# Minibinder swaps against ribosomal protein uL5

The binder covered a surface of large ribosomal subunit protein uL5 from Katanobacteria where helices with exposed hydrophobic side chains met polar loops and short stretches of strand. All structures and binding outcomes described here were computed predictions, and none was measured.

Target sequence: MNKESIRNNYINNVVPKWMTEGKVSNIMAMPAITKIIVNTGIGDIKENKDMIEQLVEQMGKITGQKPVVTKARQSIAAFNVREGMPVGVRVTLRGERMYHFLEKLFSYTLPRTRDFQGISPNGFDGHGNYSFGLTEQLPFLEIDPNNVRRSFGLQVTIVTSTNDDTIARELLTELGAPFSTSKEEGEKE

Starting minibinder, 67 residues: SKEERIQYQILLIAVDEPDDEEKAREMLEKLVKEDKELTKKLIREFIELNPKFGKDFYERFLKELEN

Computed backbone of the complex, before any changes:
């Protein structure tokens, strides 16, 4: 079966479906994914310039966009962090890059994680945004496992235009998000 | 219809160019050139329907059109 892009699925299938079902009465009221934020922390390698460069390179490969190194705005003595030190690597994806990243994430990256059982439906923030984490970058096809010196975790945040978590979950489900449907009510697969 | 097409274009501008105000303005100005009063009406409706989305840009744009 041919896979339709997420943007085209949204436009050609989800929008008309929701209009027909009466979920929205106005096209402009359709919820949409507005951006994706991919974050990783660099706390344990903050003084290792070579490892930071590798992290930035790998984030760039994963997302298709040059990352930004985020820096401390104030010194935080408890974590041995000084103003101006790198503390994280962040990419904000919009438009075509956002949709391509989601397609890879839902169809290839997430199913490749060890013992994948779906992403938790409890990752919504009460404002229509969804976050989940990956413990390592290896499930991404762009990463050559023979060249990985250190695994790093990622946090992925999907920002939507709605403030309603239920609507946001329905939207993501229509777009192919592999939410866990399993409730452990006595039987296993 | 023209109204539905402009509604659709406003949605796309918000989705595809959420942080690029210069590009969003260019796209909105094309809609204004096509039908100024309908576009103004629909932008007002968009702001009402999408309170989470940053409204400051769209309100500034509307104000510029009125004067």
């Amino acid at each position: 079966m041919n896979k339709e892009s997420i943007r085209n699925n949204y436009i050609n299938n989800v929008v008309p479906k929701w209009m027909t079902e009466g979920k929205v009465s106005n096209i402009m009221a359709m919820p949409a994914i507005t951006k994706i934020i991919v974050n990783t922390g660099i706390g344990d390698i903050k003084e290792n310039k070579d490892m930071i460069e590798q992290l930035v390179e790998q984030m760039g490969k994963i997302t298709g966009q040059k990352p930004v190194v985020t820096k401390a705005r104030q010194s935080i003595a408890a974590f041995n962090v000084r103003e101006g030190m790198p503390v994280g690597v962040r990419v904000t994806l919009r438009g075509e890059r956002m949709y391509h990243f989601l397609e890879k994430l839902f169809s290839y990256t997430l199913p490749r994680t060890r013992d994948f059982q779906g992403i938790s439906p409890n990752g919504f923030d009460g404002h229509g945004n969804y976050s989940f984490g990956l413990t390592e970058q290896l499930p991404f096809l762009e990463i050559d496992p023979n060249n990985v010196r250190r695994s790093f975790g990622l946090q992925v945040t999907i920002v939507t235009s709605t403030n309603d978590d239920t609507i946001a979950r329905e939207l993501l489900t229509e777009l192919g998000a592999p939410f866990s449907t399993s409730k452990e009510e006595g039987e296993k697969e | 219809s023209k109204e539905e097409r402009i509604q659709y274009q406003i949605l796309l501008i918000a989705v595809d160019e959420p942080d690029d105000e210069e590009k969003a303005r260019e796209m909105l100005e094309k809609l204004v050139k096509e039908d100024k009063e309908l576009t103004k009406k629909l932008i007002r409706e968009f702001i009402e329907l999408n309170p989470k989305f940053g409204k400051d840009f769209y309100e500034r744009f509307l104000k510029e059109l009125e004067n």

Each design was made from the parent sequence, meaning the best one up to that point. Swaps always refer to binder residues.

## Leu11Phe

Leu11, in binder helix 1, only grazed target Tyr10, Ile27, Met28 and Met30. In the model, Leu11Phe appeared to leave the binder better at binding the target.

Phe11 packed against target Tyr10, Ile11, Val15, Ile27 and Met30, although binder Tyr8 and Pro18 lost some packing. The ring probably filled a hydrophobic hollow that leucine had left partly empty. This design became the parent sequence.

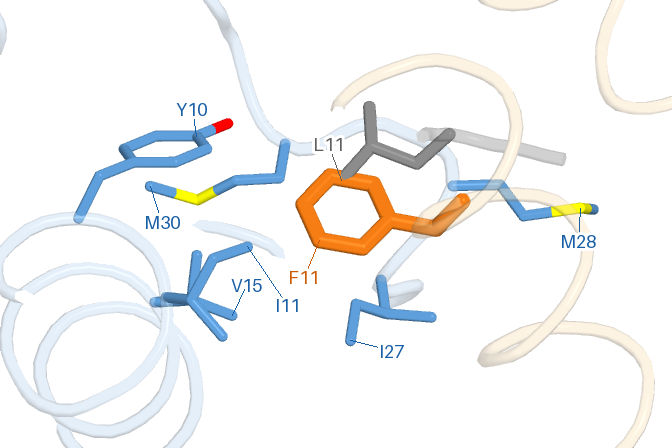
Leu11Phe, with the old side chain gray, the new one orange, and target residues including Tyr10, Ile27 and Met30 blue. The close-ups each come from a single predicted structure, whose polar contacts are dashed; the description keeps to bonds found in a majority of the models.

## Glu45Ala and Lys52Leu

Glu45, in helix 3, brushed target Asn26 and Met28. Lys52, in the following loop, hydrogen-bonded to target Asn129 and the backbone of His127, Thr160 and Thr162. Introduced together, Glu45Ala and Lys52Leu were a large setback for predicted binding.

The binder could no longer be placed reliably. Leucine's side chain cannot donate hydrogen bonds, making Lys52Leu the likelier cause, though neither swap was tested alone. Both were dropped.

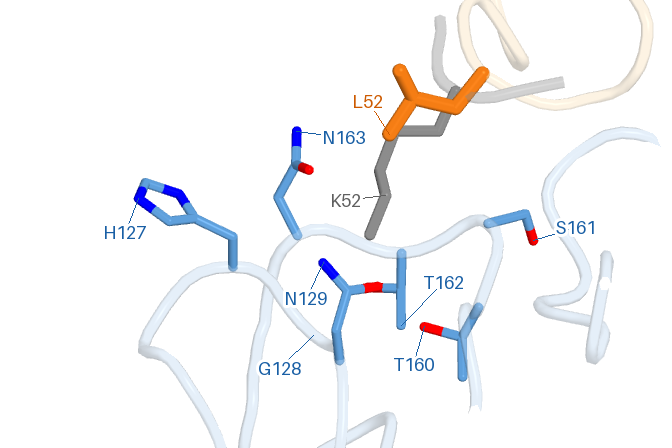
Lys52Leu beside target His127, Asn129, Thr160 and Thr162.

## Leu42Tyr and Phe46Thr

Leu42 and Phe46, in helix 3, both rested against target Met28. With Leu42Tyr and Phe46Thr included, the binder was expected to track the parent sequence closely.

Tyr42 kept that contact, while the smaller Thr46 hardly reached it. Gains elsewhere, including a hydrogen bond from binder Asn50 to the target Met30 backbone, may have offset the lost packing. The parent sequence was retained.

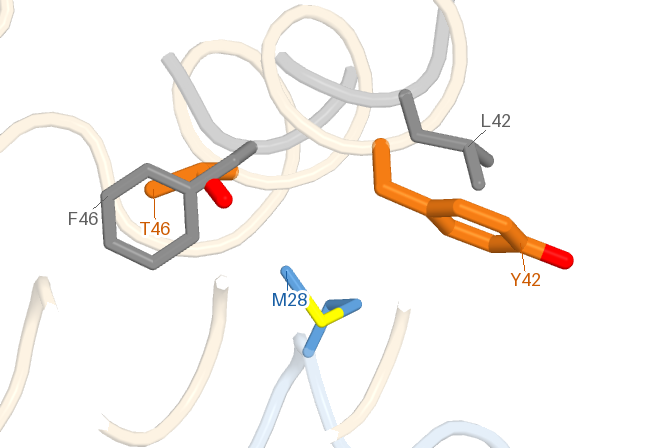
Leu42Tyr and Phe46Thr around target Met28.

## Phe11Val

Phe11 sat among target Tyr10, Ile11, Val15, Ile27 and Met30. As modelled, Phe11Val appeared to leave the binder far worse at binding.

Val11 packed only against target Ile27 and Met28, and new contacts from binder Gln7 and Tyr8 did not compensate. Valine was probably too short to span the hollow, so Phe11 stayed.

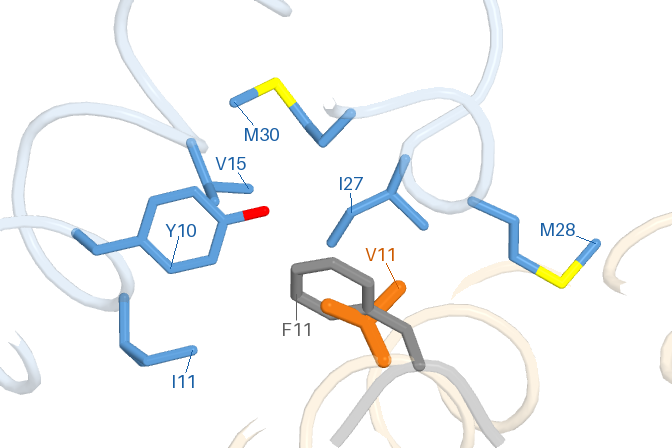
Phe11Val among target Tyr10, Ile27, Met28 and Met30.

## Pro18Ser

Pro18, in helix 1, made only glancing contact with target Arg94 and Gly95. Pro18Ser was a neutral change for predicted binding.

Ser18 touched the same residues just as lightly, suggesting that this side chain contributed little. The swap was not kept.

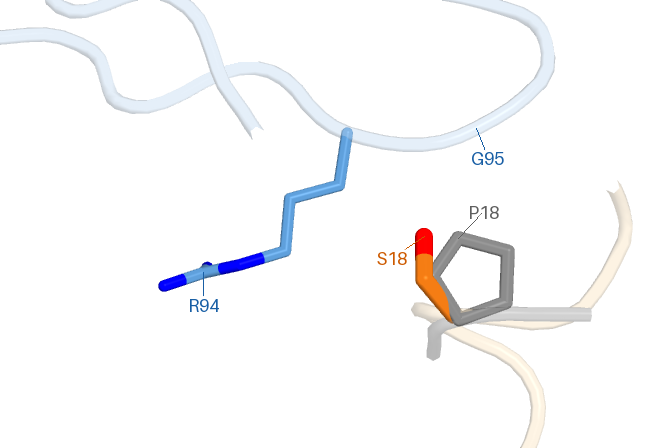
Pro18Ser next to target Arg94 and Gly95.

## Tyr8Leu and Leu12Val

In helix 1, Tyr8 lay against target Ile27 and Leu12 against target Ile11. With Tyr8Leu and Leu12Val in place, the binder was predicted to underperform the parent sequence.

Leu8 still reached target Ile27, but Val12 had no stable contact. Shortening position 12 was a plausible cause, although the two effects were not separated. Neither swap was carried forward.

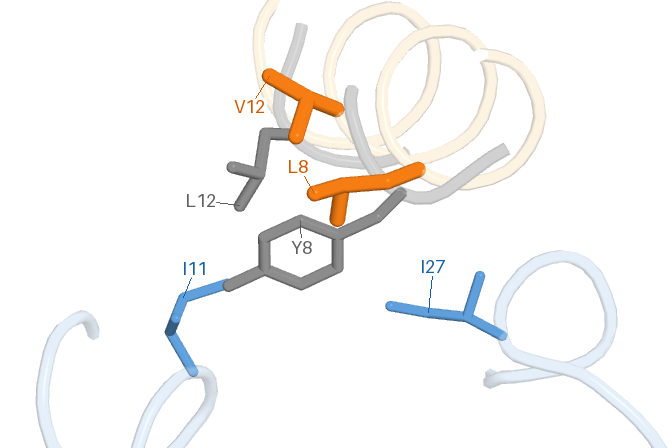
Tyr8Leu and Leu12Val with target Ile11 and Ile27.

## Gln7Glu, Phe46Met and Phe53Met

Gln7 in helix 1 and Phe46 in helix 3 both touched target Met28, while Phe53 in the loop met target Thr34 and Ser161. In the model, Gln7Glu, Phe46Met and Phe53Met together appeared to make a better binder.

Glu7 contacted target Ile27 as well as Met28, Met46 stayed on target Met28, and Met53 shifted to target Ala32. Binder Asn50 gained a hydrogen bond to the target Met30 backbone. Flexible methionines may have let this region settle more closely, but no single swap could be credited. All three entered the parent sequence.

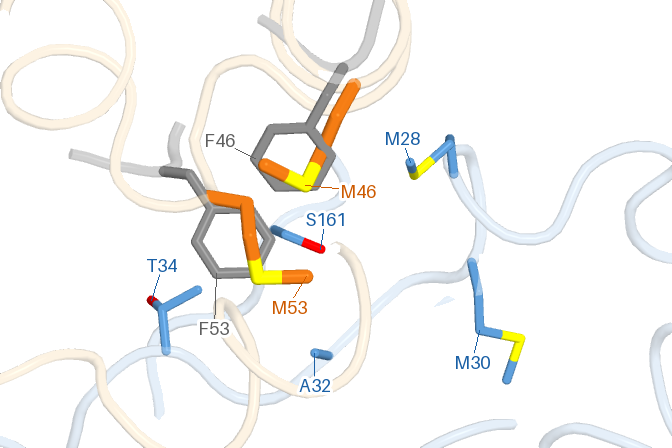
Phe53Met and Phe46Met near target Met28, Ala32 and Thr34.

## Leu49Ile and Lys52Arg

Leu49, in helix 3, covered target Asn26, Met28 and Ala29, and Lys52 bonded to the backbone of target His127, Thr160 and Thr162. Introduced into this binder, Leu49Ile and Lys52Arg were a setback for computed binding.

Ile49 lost target Asn26, and binder Pro18 lost its packing with target Arg94. Arg52 kept the backbone bonds and added a hydrogen bond to target Asn129. Isoleucine's branching or arginine's bulk may have fitted less well, and the pair was set aside.

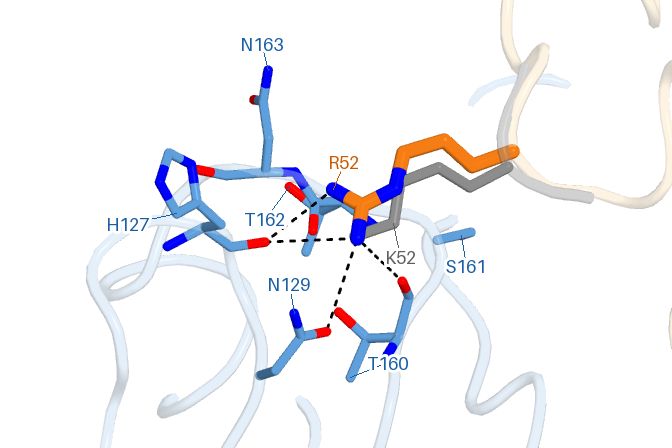
Lys52Arg beside target His127, Asn129, Thr160 and Thr162.

## Val15Leu and Pro18Ser

In binder helix 1, Val15 touched target Tyr10, and Pro18 now rested on target Arg94 and Gly95. With Val15Leu and Pro18Ser included, the design was expected to outbind the parent sequence.

Leu15 reached both target Tyr10 and Ile11, Ser18 stayed against target Arg94, and binder Asp19 gained a hydrogen bond to the target Glu96 backbone despite their like charges. Since Pro18Ser alone had been neutral in an earlier parent sequence, leucine's longer reach was the likelier explanation. Both swaps were kept.

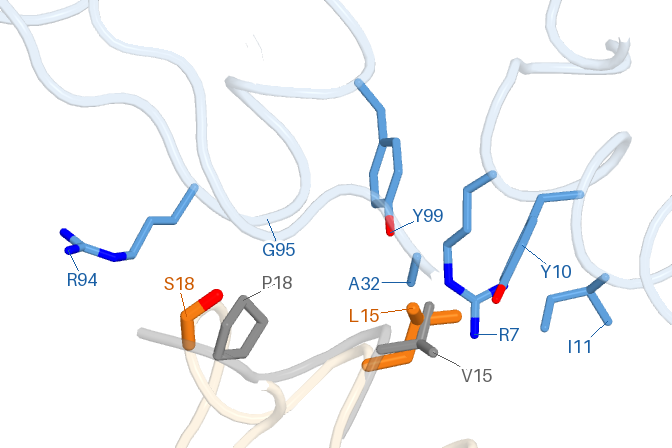
Val15Leu and Pro18Ser with target Tyr10, Ile11 and Arg94.

## Leu15Met

Leu15 lay across target Tyr10 and Ile11. In the prediction, Leu15Met appeared to leave the binder worse at binding.

Met15 added contacts with target Arg7 and Tyr99, but binder Asp19 lost its backbone bond and Ser18 its packing. The longer chain may have displaced this end of the helix, so touching more residues did not mean fitting better. Leu15 stayed.

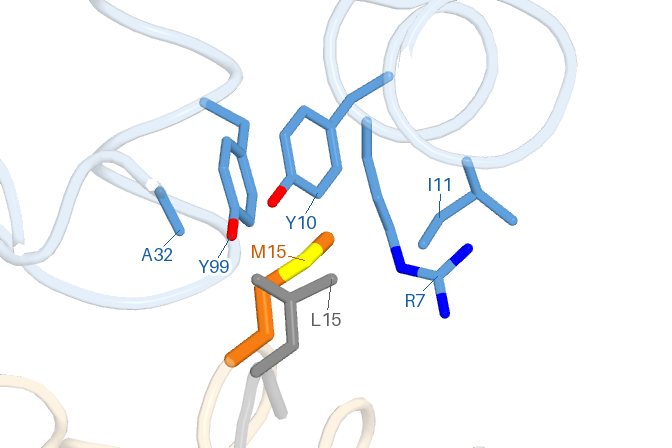
Leu15Met among target Arg7, Tyr10, Ile11 and Tyr99.

## Phe11Leu, Asp19Glu and Lys52Leu

Phe11 contacted target Tyr10, Ile27 and Met30. Asp19, also in helix 1, bonded to the target backbone at Glu96, and Lys52 did so at Thr160 and Thr162. Together, Phe11Leu, Asp19Glu and Lys52Leu were a severe setback for predicted binding.

No dependable binding pose emerged. Removing the aromatic ring and the lysine probably weakened two anchors at once, while the effect of Asp19Glu remained unknown. The parent sequence was unchanged.

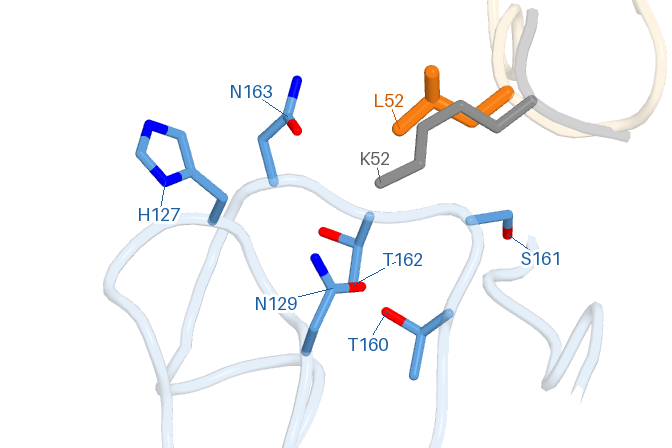
Lys52Leu near target Thr160, Ser161, Thr162 and Asn163.

## Phe11Ile and Leu15Gln

Phe11 and Leu15, one helical turn apart, together covered target Tyr10, Ile11, Ile27 and Met30. As modelled, Phe11Ile and Leu15Gln appeared to leave the binder much worse at binding.

Its position on the target became uncertain, so no new contacts could be assigned. A smaller branched side chain and a polar amide presumably suited this hydrophobic patch poorly. Both were discarded.

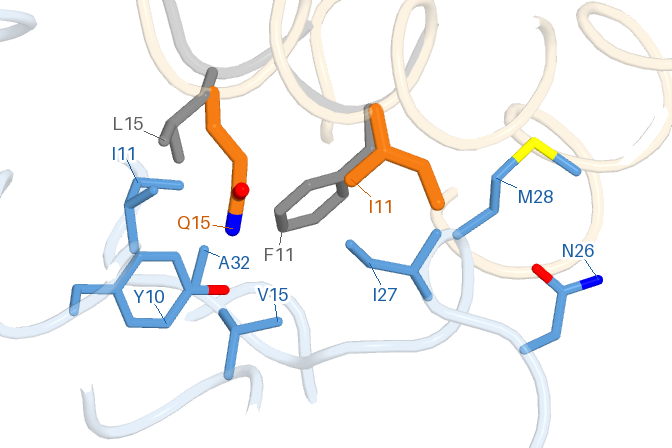
Leu15Gln and Phe11Ile, laid onto the earlier design's pose, near target Tyr10, Ile11 and Ile27.

## Glu7Gln, Leu15Val and Met46Phe

Glu7 and Met46 touched target Met28, and Leu15 touched target Tyr10 and Ile11. With Glu7Gln, Leu15Val and Met46Phe restoring the starting residues, the binder was predicted to fall short of the parent sequence.

Gln7 and Phe46 still met target Met28, but binder Val15 lost target Ile11, and Asp19 lost its backbone bond. This fitted a preference for leucine at position 15 without isolating it. The reversions were not adopted.

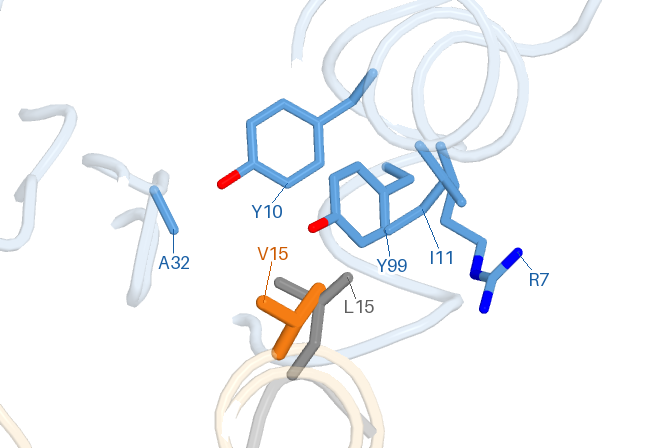
Leu15Val beside target Tyr10 and Ile11.

## Tyr8Met and Met53Leu

Tyr8 leaned on target Ile27, and Met53 on target Ala32 and Ser161. Introduced together, Tyr8Met and Met53Leu were an improvement for predicted binding.

Met8 kept target Ile27, and Leu53 kept only target Ala32, so the contacts did not explain the gain. Both swaps joined the parent sequence.

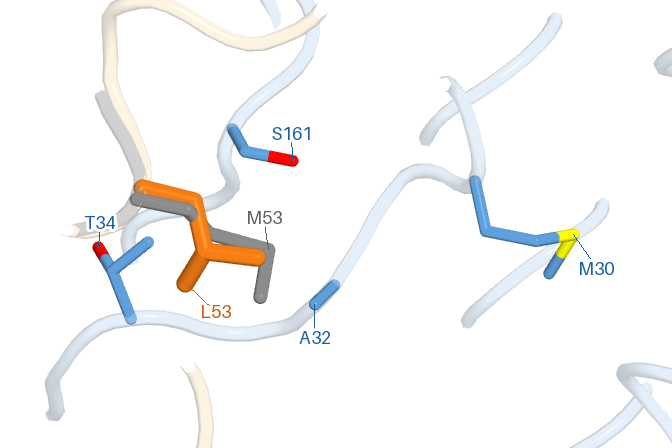
Met53Leu near target Ala32, Thr34 and Ser161.

## Phe11Trp and Leu12Tyr

Phe11 now nestled against target Tyr10, Ile27, Met28 and Met30, with Leu12 against target Ile11. Carrying Phe11Trp and Leu12Tyr, the binder was expected to underperform the parent sequence by a wide margin.

Trp11 added target Ile11 and Val15 and a hydrogen bond to the target Ile27 backbone. Tyr12 kept target Ile11, while binder Asp19 lost its backbone bond. The contacts hardly accounted for so large a drop, though two bigger side chains may have crowded the helix. Neither was kept.

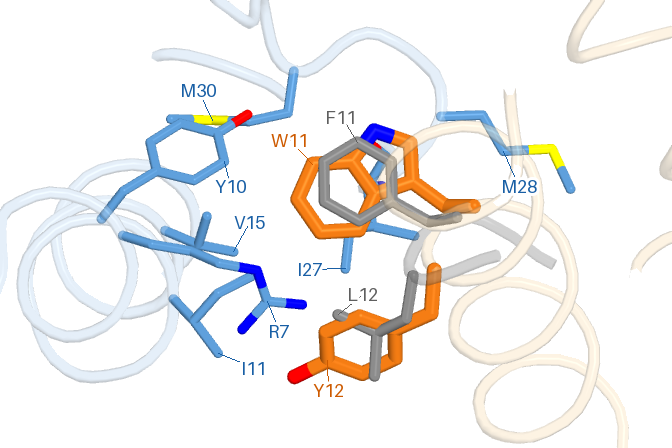
Phe11Trp and Leu12Tyr among target Tyr10, Ile11, Val15 and Ile27.

## The final design and what the predictions favored

The best design carried Gln7Glu, Tyr8Met, Leu11Phe, Val15Leu, Pro18Ser, Phe46Met and Phe53Leu. It had a confidently modelled interface and was predicted to bind far better than the starting binder.

Final sequence: SKEERIEMQIFLIALDESDDEEKAREMLEKLVKEDKELTKKLIREMIELNPKLGKDFYERFLKELEN

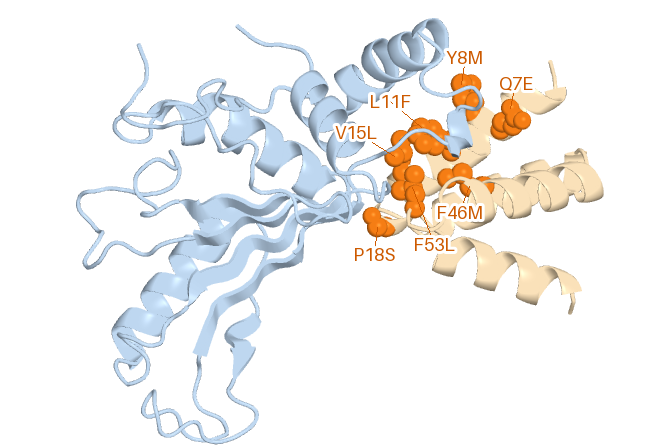
The final complex, with the target pale blue, the binder pale orange, and side chains that differ from the start as orange spheres.

The predictions favored well-sized hydrophobic side chains over target Tyr10, Ile11, Ile27 and Met30. Single swaps supported phenylalanine at binder position 11 over leucine or valine, and leucine at 15 over methionine. Combined swaps gave less direct support for leucine at 12 and 49 and for nonaromatic hydrophobic residues at 8, 46 and 53, with 46 and 49 covering target Met28.

Around this core, the best design used polar side chains: Asp19, Asn50 and Lys52 hydrogen-bonded to the target backbone, and Asp16 formed a salt bridge with target Arg7. The predictions argued most clearly against shrinking position 11. On evidence from combined swaps only, they also disfavored leucine at 52, a polar residue at 15, and enlarging 11 and 12 together.